Engineer: The site combines greasy phenylalanines with several acidic side chains and stretches of loop backbone. How can a nanobody cover the first while satisfying the polar groups around them? The target is a carrier domain-containing protein from Streptomyces.

Target sequence: MTTGPLTGGTTEAGTTAADAAGPYPARIAELWSAALGTPVTAAGHDFFADGGDSFQAALATATVRREWGLEITVQLLIDHPVLREYAERVARLVDER

Starting nanobody: QVQLQESGGGLVQAGGSLRLSCAVSGSILSKSIMDWYRQAPGKQRELVASLRPNGGANYADSVKGRFTITRDNAKNTVYLQMNSLKPEDTAVYYCHALPILEGSRTDSDEYWGQGTQVTVSS

Computed backbone of the complex, before any changes:
């Protein structure tokens, strides 16, 4: 939806984190990239299915918690392992502070 | 109903070896990240080893090179081979499963064993 003025049928699988809505997906992709040691560029990236383990999940969670002052646990990442969905939930939690 | 049962703990001299087993009931082993945690008296529980469904393993720095996590899907069992044991490795060791295949997960998405004691004497 951020790749041009086209109607429905978006290219979500090909959409990068930078092209998704708002600053949360892009920043979280950077934080996930650091935790995973590999680039995270797709909004559809699944933290665990696409390579993460429990050490990296704990690190990513701690980094996101610190970035926005949230009281989150690894459970948020377990429940929303896809970058876009995780970012939407983080944005909601920041708004609720 | 998923259950994790650890075994293989005991008393061992420093420099020795032990192999812990975690028997997993239910069909989750091949779908899960399998972890070993440990907790020494008066300390916070710490992650020791993590094993992905595809076989990728990662370890705490304190045990790297000495501990190996493996899985046997046919026996529904996860192992922690602990070599070159030190008194600092004394702890209760817990098996943990985190199912990761599928979409949304519920509140009961992780499972814990009851723990097995490892004691390393000098």
């Amino acid at each position: 939806m951020t790749t041009g003025p086209l109607t429905g049928g978006t290219t979500e699988a090909g959409t990068t984190a930078a092209d998704a809505a708002g600053p949360y997906p892009a920043r979280i992709a950077e934080l996930w990239s650091a935790a995973l040691g590999t680039p995270v560029t797709a909004a559809g990236h699944d933290f665990f299915a696409d390579g993460g383990d429990s050490f990296q999940a704990a690190l990513a969670t701690a980094t996101v918690r610190r970035e926005w002052g949230l009281e989150i646990t690894v459970q948020l990442l377990i429940d929303h392992p896809v970058l876009r969905e995780y970012a939407e939930r983080v944005a909601r939690l920041v708004d609720e502070r | 109903q998923v259950q994790l049962q650890e075994s293989g703990g005991g008393l061992v001299q420093a420099g020795g070896s032990l192999r812990l087993s975690c028997a997993v009931s239910g069909s989750i082993l091949s779908k899960s990240i399998m972890d070993w945690y440990r907790q020494a008296p008066g300390k916070q529980r710490e992650l020791v080893a993590s094993l992905r469904p595809n076989g990728g393993a990662n370890y705490a720095d304190s045990v790297k090179g000495r501990f190996t996590i493996t899985r046997d899907n046919a026996k529904n069992t996860v192992y922690l081979q602990m070599n070159s044991l030190k008194p600092e490795d004394t702890a209760v060791y817990y098996c943990h499963a985190l199912p990761i295949l599928e979409g949304s997960r519920t509140d009961s998405d992780e499972y814990w064993g009851q723990g097995t004691q490892v004691t390393v004497s000098s």

Analyst: All structures and outcomes here are computed, not measured, so real binding may differ. Numbering runs sequentially along each chain, without an antibody scheme. Mutations are always the binder's, and the residues they touch are the target's. The reference is the best design so far.

Engineer: The first step is N54D+N58H in CDR2. N54 has no steady partner, while N58 hydrogen-bonds to D53 and rests on F55.

Analyst: The modelled interface improves, making this the reference. H58 keeps both contacts and adds packing against D53; the binder's D54 still has no partner. The ring may fit more snugly, but neither mutation is isolated.

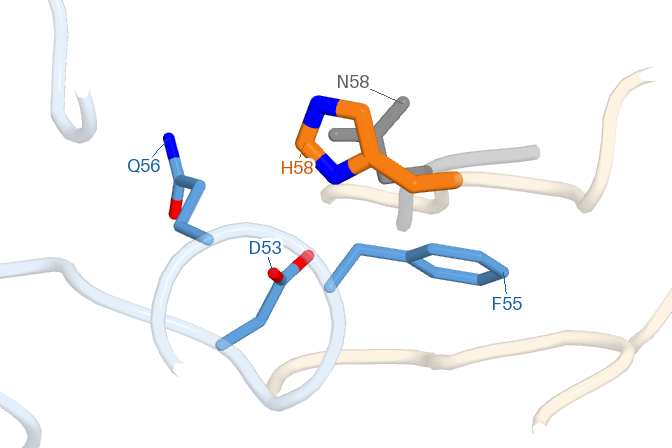
N58H beside target D53, F55 and Q56, with the old side chain gray, the new orange and the target blue. Only one of the repeated predictions is pictured each time, with dashes for its possible hydrogen bonds; the description keeps to bonds found in a majority of the models.

Engineer: What about S50R+I100L? The binder's S50 lies against D53 and F55 and hydrogen-bonds to the target's S54 backbone. I100, in CDR3, now touches A49.

Analyst: The modelled interaction gets much weaker, and no reliable pose emerges. Arginine is probably too long for serine's tight space, despite the acid nearby.

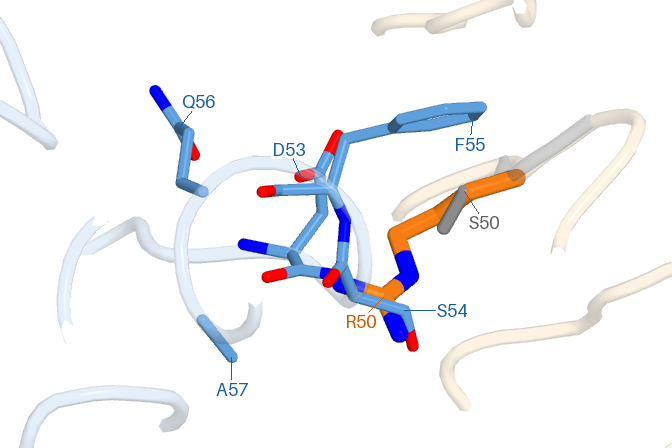
S50R overlaid on the earlier pose near target D53, S54 and F55.

Engineer: Next is L98P+D107E in CDR3. L98 packs against F48 and I78; D107 has no stable contact.

Analyst: The calculation strongly disfavors it and cannot place the binder confidently. Proline likely gives up leucine's hydrophobic reach and constrains the backbone.

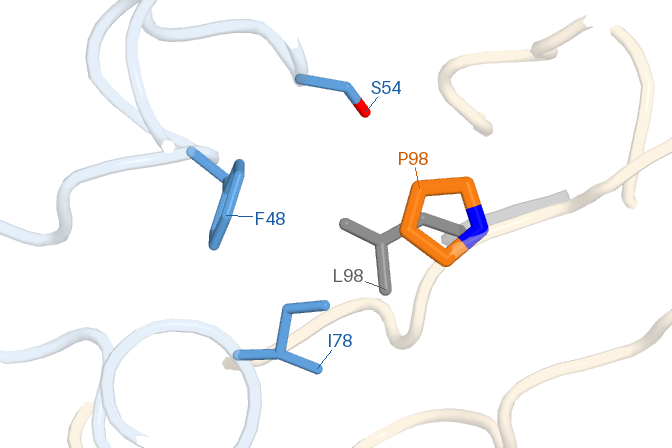
L98P overlaid on the earlier pose near target F48 and I78.

Engineer: And S50D+Y59H? That replaces the serine bonded to the target's backbone and a CDR2 tyrosine that only grazes F55.

Analyst: The modelled interface deteriorates sharply, leaving the pose uncertain. A carboxylate beside the target's D53 would plausibly be repelled, though Y59H may contribute.

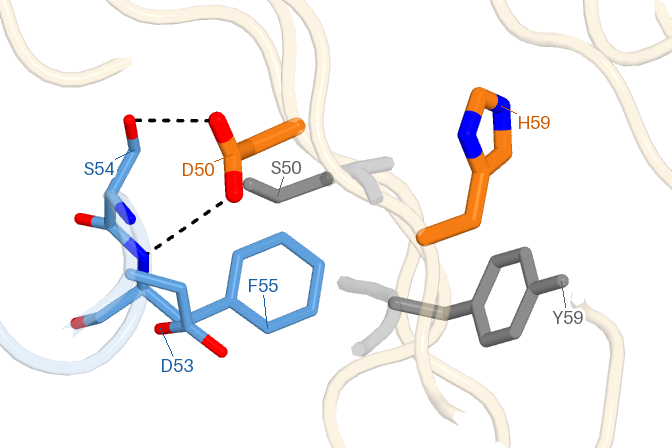
S50D+Y59H near target D53, S54 and F55.

Engineer: I33V+L98G shortens two residues that touch F48, one in CDR1 and one in CDR3.

Analyst: This is heavily disfavored, with no dependable pose. Trimming both probably leaves that aromatic ring poorly covered.

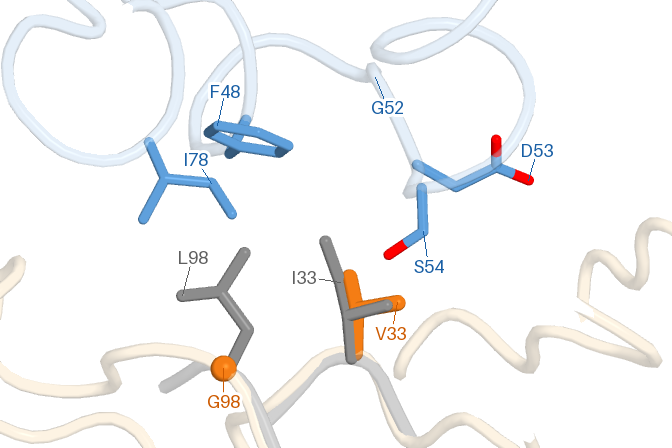
I33V+L98G overlaid on the earlier pose near target F48 and I78.

Engineer: How does D35E+S50D fare? D35, in CDR1, hydrogen-bonds to the target's S54, whose backbone the binder's S50 holds.

Analyst: The modelled interaction is far weaker, and the placement is unresolved. Both partners of that target serine change at once, and a longer acid plus an extra charge may not fit there.

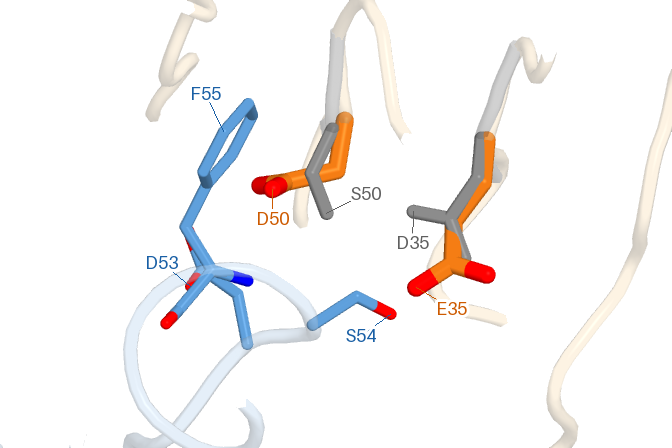
D35E+S50D overlaid on the earlier pose near target D53, S54 and F55.

Engineer: Consider H58N+L98S+T106V. H58 touches D53 and F55, L98 touches F48 and I78, and T106 has no consistent partner.

Analyst: The modelled interface deteriorates greatly, without a credible pose. Asparagine already served at position 58 in the starting design, so I suspect the small, polar serine replacing leucine.

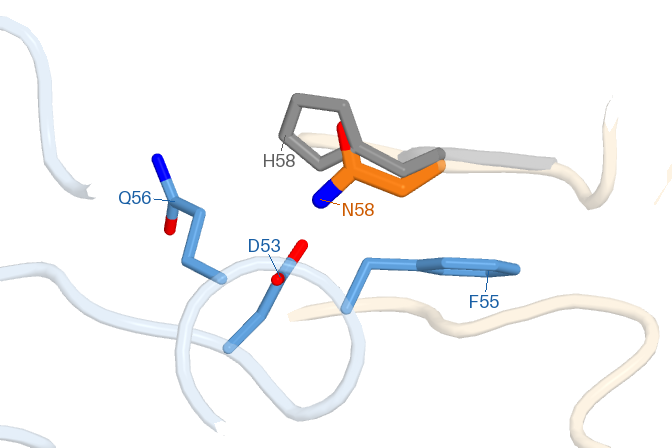
H58N overlaid on the earlier pose near target D53 and F55.

Engineer: Then I33S+S50I+I100L, at binder residues touching F48, the D53 to F55 stretch and A49, respectively?

Analyst: The calculation disfavors it by a wide margin and settles on no pose. It puts a hydroxyl where grease met F48 and removes one that bonded to backbone, so either could be costly.

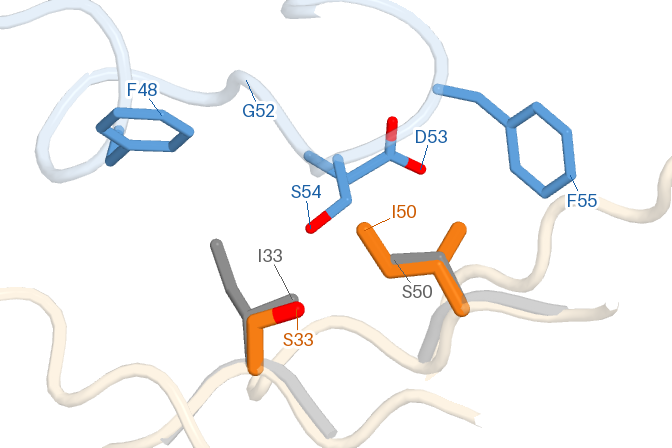
I33S+S50I overlaid on the earlier pose near target F48, S54 and F55.

Engineer: Now H58N+E102R+S108V. H58 sits against D53 and F55, while E102 and S108 in CDR3 have no steady contacts.

Analyst: The modelled interaction gets stronger, and this becomes the reference. N58 keeps the D53 hydrogen bond and F55 packing. R102 forms a salt bridge with the target's D50 and lies on A49, V108 packs against I78, and the G103 backbone bonds to D46. A positive charge facing an acidic loop and added hydrophobic cover both make sense, though their shares are unknown.

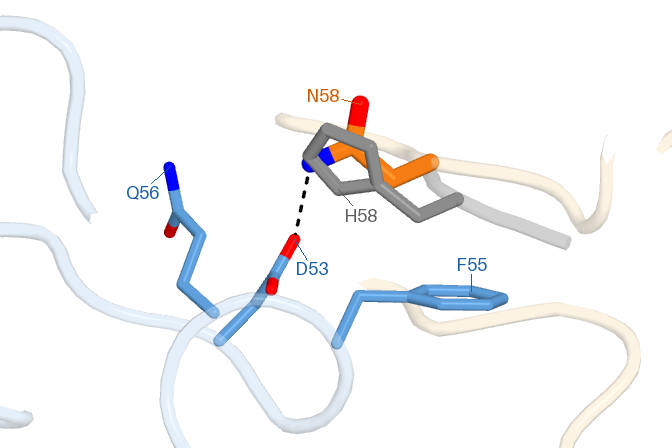
H58N beside target D53, F55 and Q56.

Engineer: From there, I33N+P99V? I33 rests on F48, and P99 in CDR3 makes no lasting contact.

Analyst: It is strongly disfavored, and the pose becomes uncertain. Asparagine is likely a poor partner for the ring, and proline may have been shaping the loop.

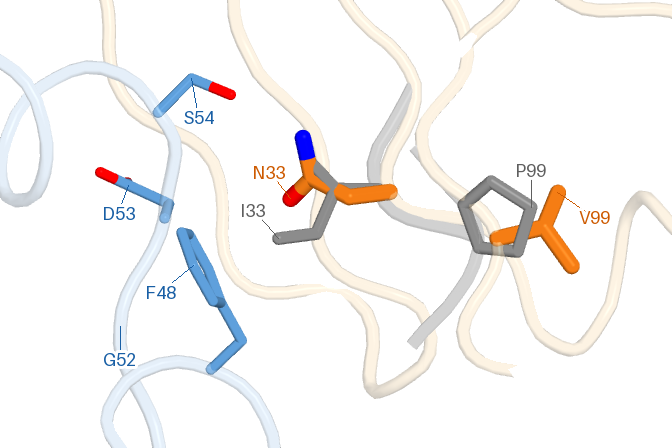
I33N+P99V overlaid on the earlier pose near target F48 and S54.

Engineer: I33N+M34T+P99V repeats that pair and also changes M34, a CDR1 residue with no regular target partner.

Analyst: Again the modelled interface is far poorer than the reference, with no trustworthy pose. Threonine does not rescue the pair, and its own effect stays hidden.

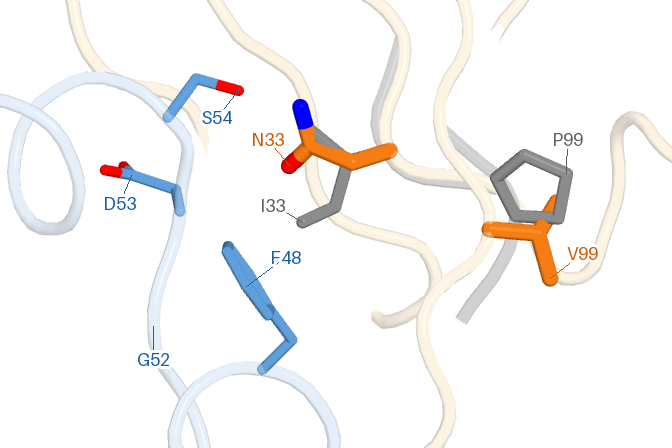
I33N+P99V overlaid on the earlier pose near target F48, G52 and S54.

Engineer: What of D35E+L98F+S104G? D35 bonds to the target's S54, L98 spans F48 and I78, and S104 in CDR3 bonds to E85.

Analyst: The modelled interaction weakens greatly. E35 keeps its bond, but F98 reaches only F48, and G104 merely brushes I78, D79 and P81. The pose shifts, costing the binder's I33 its F48 packing, its S50 the backbone bond and its R52 the packing on D53. The larger side chains may push the binder out of register.

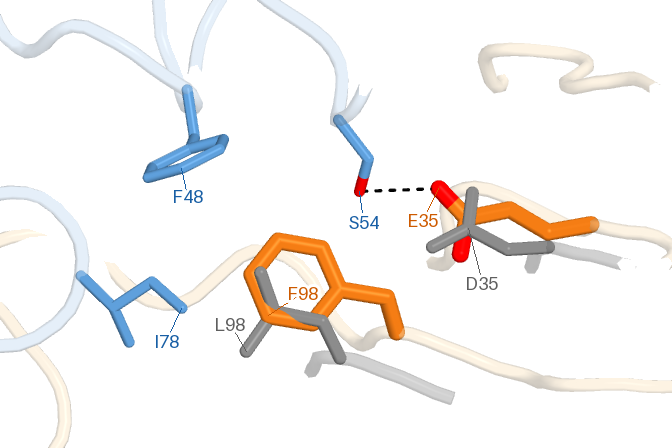
D35E+L98F near target F48, S54 and I78.

Engineer: D35E+R52N changes that same aspartate along with the CDR2 arginine, which bonds to the backbone of F48 and G52 and lies against G51 and D53.

Analyst: The calculation rates it far lower and finds no convincing pose. Asparagine probably cannot span the loop as arginine does, although D35E clouds the comparison.

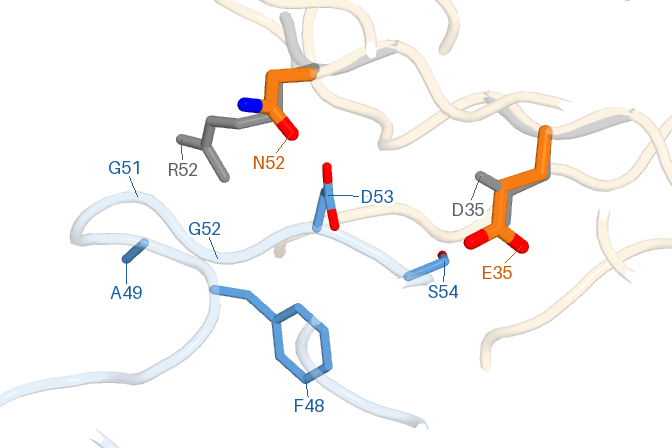
D35E+R52N overlaid on the earlier pose near target F48, G52 and S54.

Engineer: And I33F+G103I? I33 meets F48, and the G103 backbone bonds to D46.

Analyst: The modelled interface suffers a large deterioration, with no clear placement. A ring may crowd F48, or isoleucine may block a turn that glycine allows.

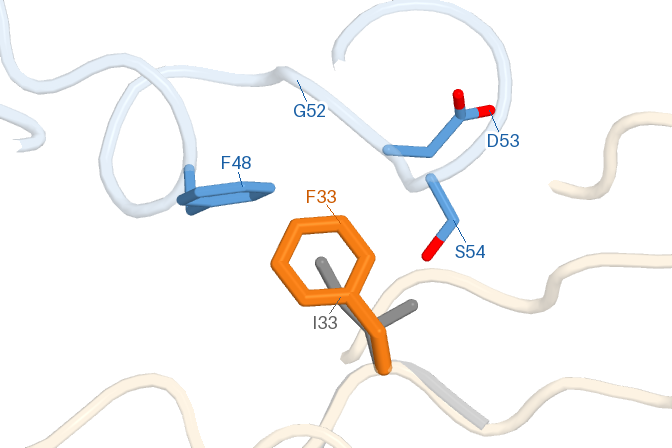
I33F overlaid on the earlier pose near target F48 and S54.

Engineer: Take I100L+R102E+R105Y, all in CDR3. I100 and R102 touch A49, R102 pairs with the target's D50, and R105 bonds to D79 backbone to backbone.

Analyst: The modelled interaction gets much weaker. L100 moves to F48, E102 has no steady partner, and Y105 only skims P81, V82 and E85. The binder's G103, S104 and V108 also lose their contacts. Charge reversal beside an acid plausibly helps dislodge the loop.

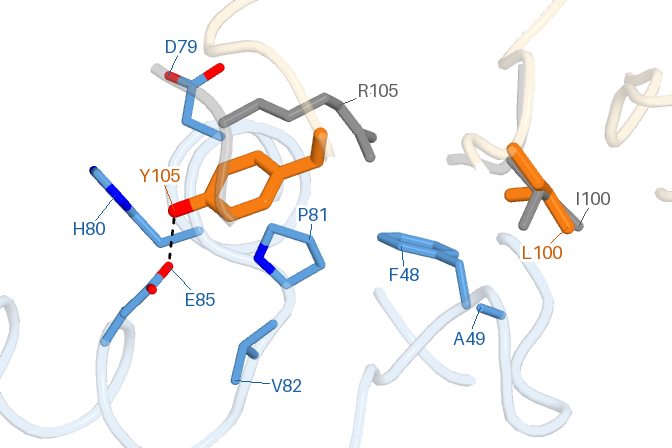
I100L+R105Y near target F48, A49, D79 and P81, with the old binder overlaid on the new pose.

Engineer: How about I33N+D107Y? I33 covers F48, while D107 has no settled partner.

Analyst: It is disfavored by a long way. N33 bonds to the target's S54 instead of packing on F48, and Y107 hardly reaches I78, D79 and P81. R102 gains a bond to the A49 backbone, but G103, S104 and V108 lose their holds. The new hydrogen bonds apparently cannot make up for those losses.

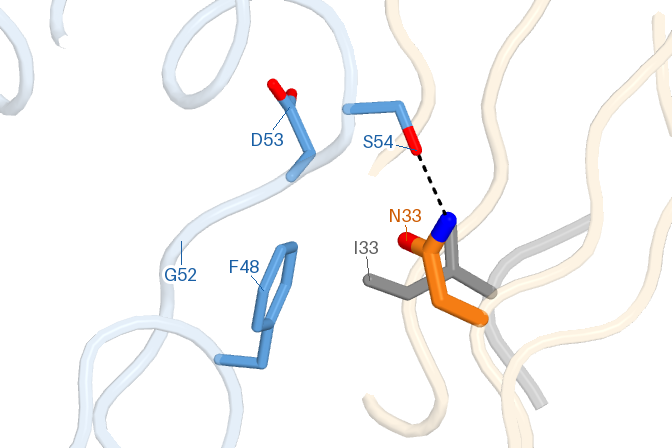
I33N near target F48 and S54.

Engineer: Then D54S+I100L+R105G? The binder's D54 has no steady contact, I100 touches A49, and R105 holds the D79 backbone.

Analyst: The modelled interface deteriorates. The new serine finds no partner, L100 shifts to F48, and G105 lets go of D79. The bonds to D46 and E85 also vanish, perhaps because glycine loosens the loop or leucine repositions it.

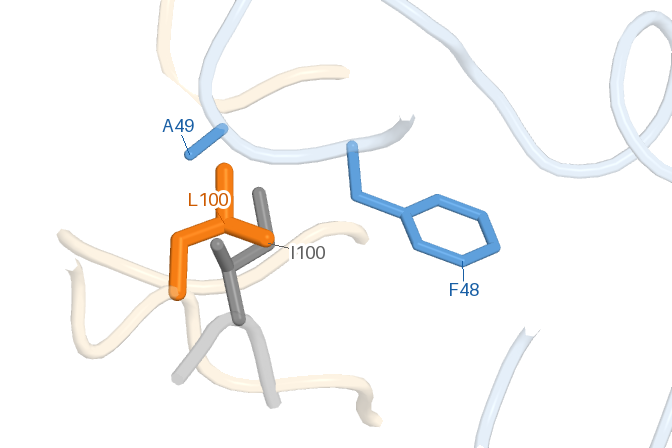
I100L near target F48 and A49.

Engineer: I100L+R105K changes the same partners of A49 and D79 but keeps the charge.

Analyst: The modelled interaction is weaker here too. L100 again moves to F48, K105 has no stable contact, and R102 and G103 lose their hold on A49, D50 and D46. Charge alone seems insufficient, but these two positions change together whenever L100 yields a pose, so neither can be singled out.

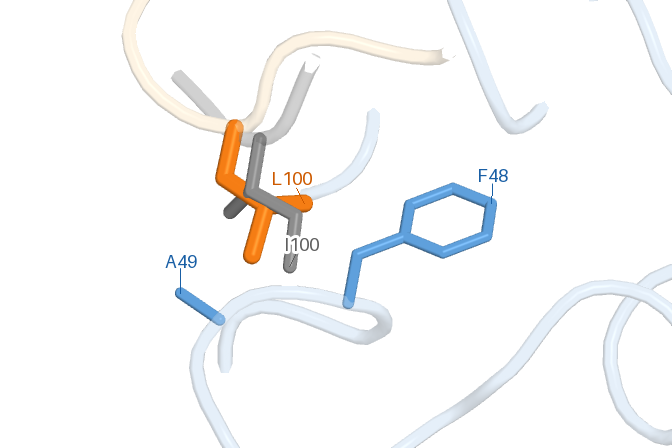
I100L beside target F48 and A49.

Engineer: And R52L+S104G+D107E? The binder's R52 grips the loop from F48 to D53, S104 bonds to E85, and D107 has no regular partner.

Analyst: The calculation strongly disfavors it and gives no secure pose. Leucine's side chain cannot donate arginine's hydrogen bonds, a likely cost on top of losing serine's hydroxyl.

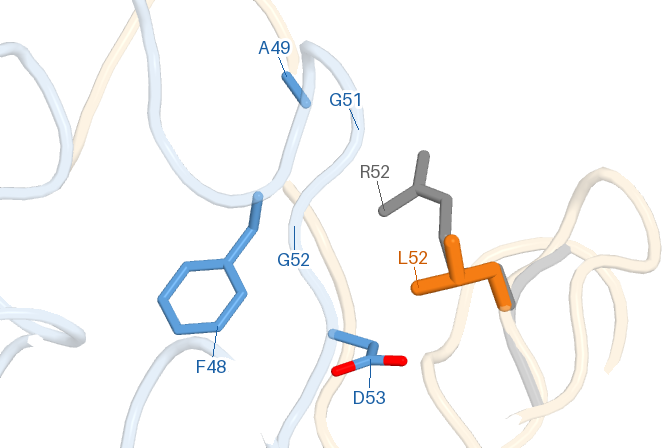
R52L overlaid on the earlier pose near target F48, G52 and D53.

Engineer: Which design comes out best?

Analyst: The reference from step nine, which carries N54D+E102R+S108V relative to the start. Its modelled interaction is far stronger than the starting design's, though the interface is predicted with only moderate confidence.

Final nanobody: QVQLQESGGGLVQAGGSLRLSCAVSGSILSKSIMDWYRQAPGKQRELVASLRPDGGANYADSVKGRFTITRDNAKNTVYLQMNSLKPEDTAVYYCHALPILRGSRTDVDEYWGQGTQVTVSS

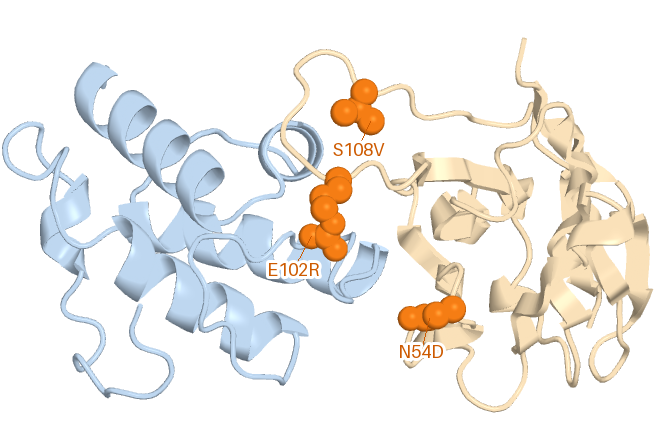
The final complex, with the target pale blue, the binder pale orange and side chains that differ from the start as orange spheres.

Engineer: So what does this target want from a binder?

Analyst: The predictions favor medium-sized aliphatic side chains on its hydrophobic patch: binder I33 and L98 on F48, L98 and V108 on I78, and I100 on A49. Framework L47 and A60 help cover F55. Around the target's D53 and S54, they favor compact polar groups: binder D35, S50, and asparagine or histidine at 58. Binder arginines suit the acidic loop, R52 bonding to its backbone and R102 pairing with D50, while G103, S104 and R105 hold D46, E85 and D79.

Since mutations always come in groups, individual preferences remain inferences. Still, the predictions argue against resizing or making polar the binder's 33 and 98, enlarging its 35 or 50, replacing its arginines, or combining changes at 100 and 105 that unseat CDR3.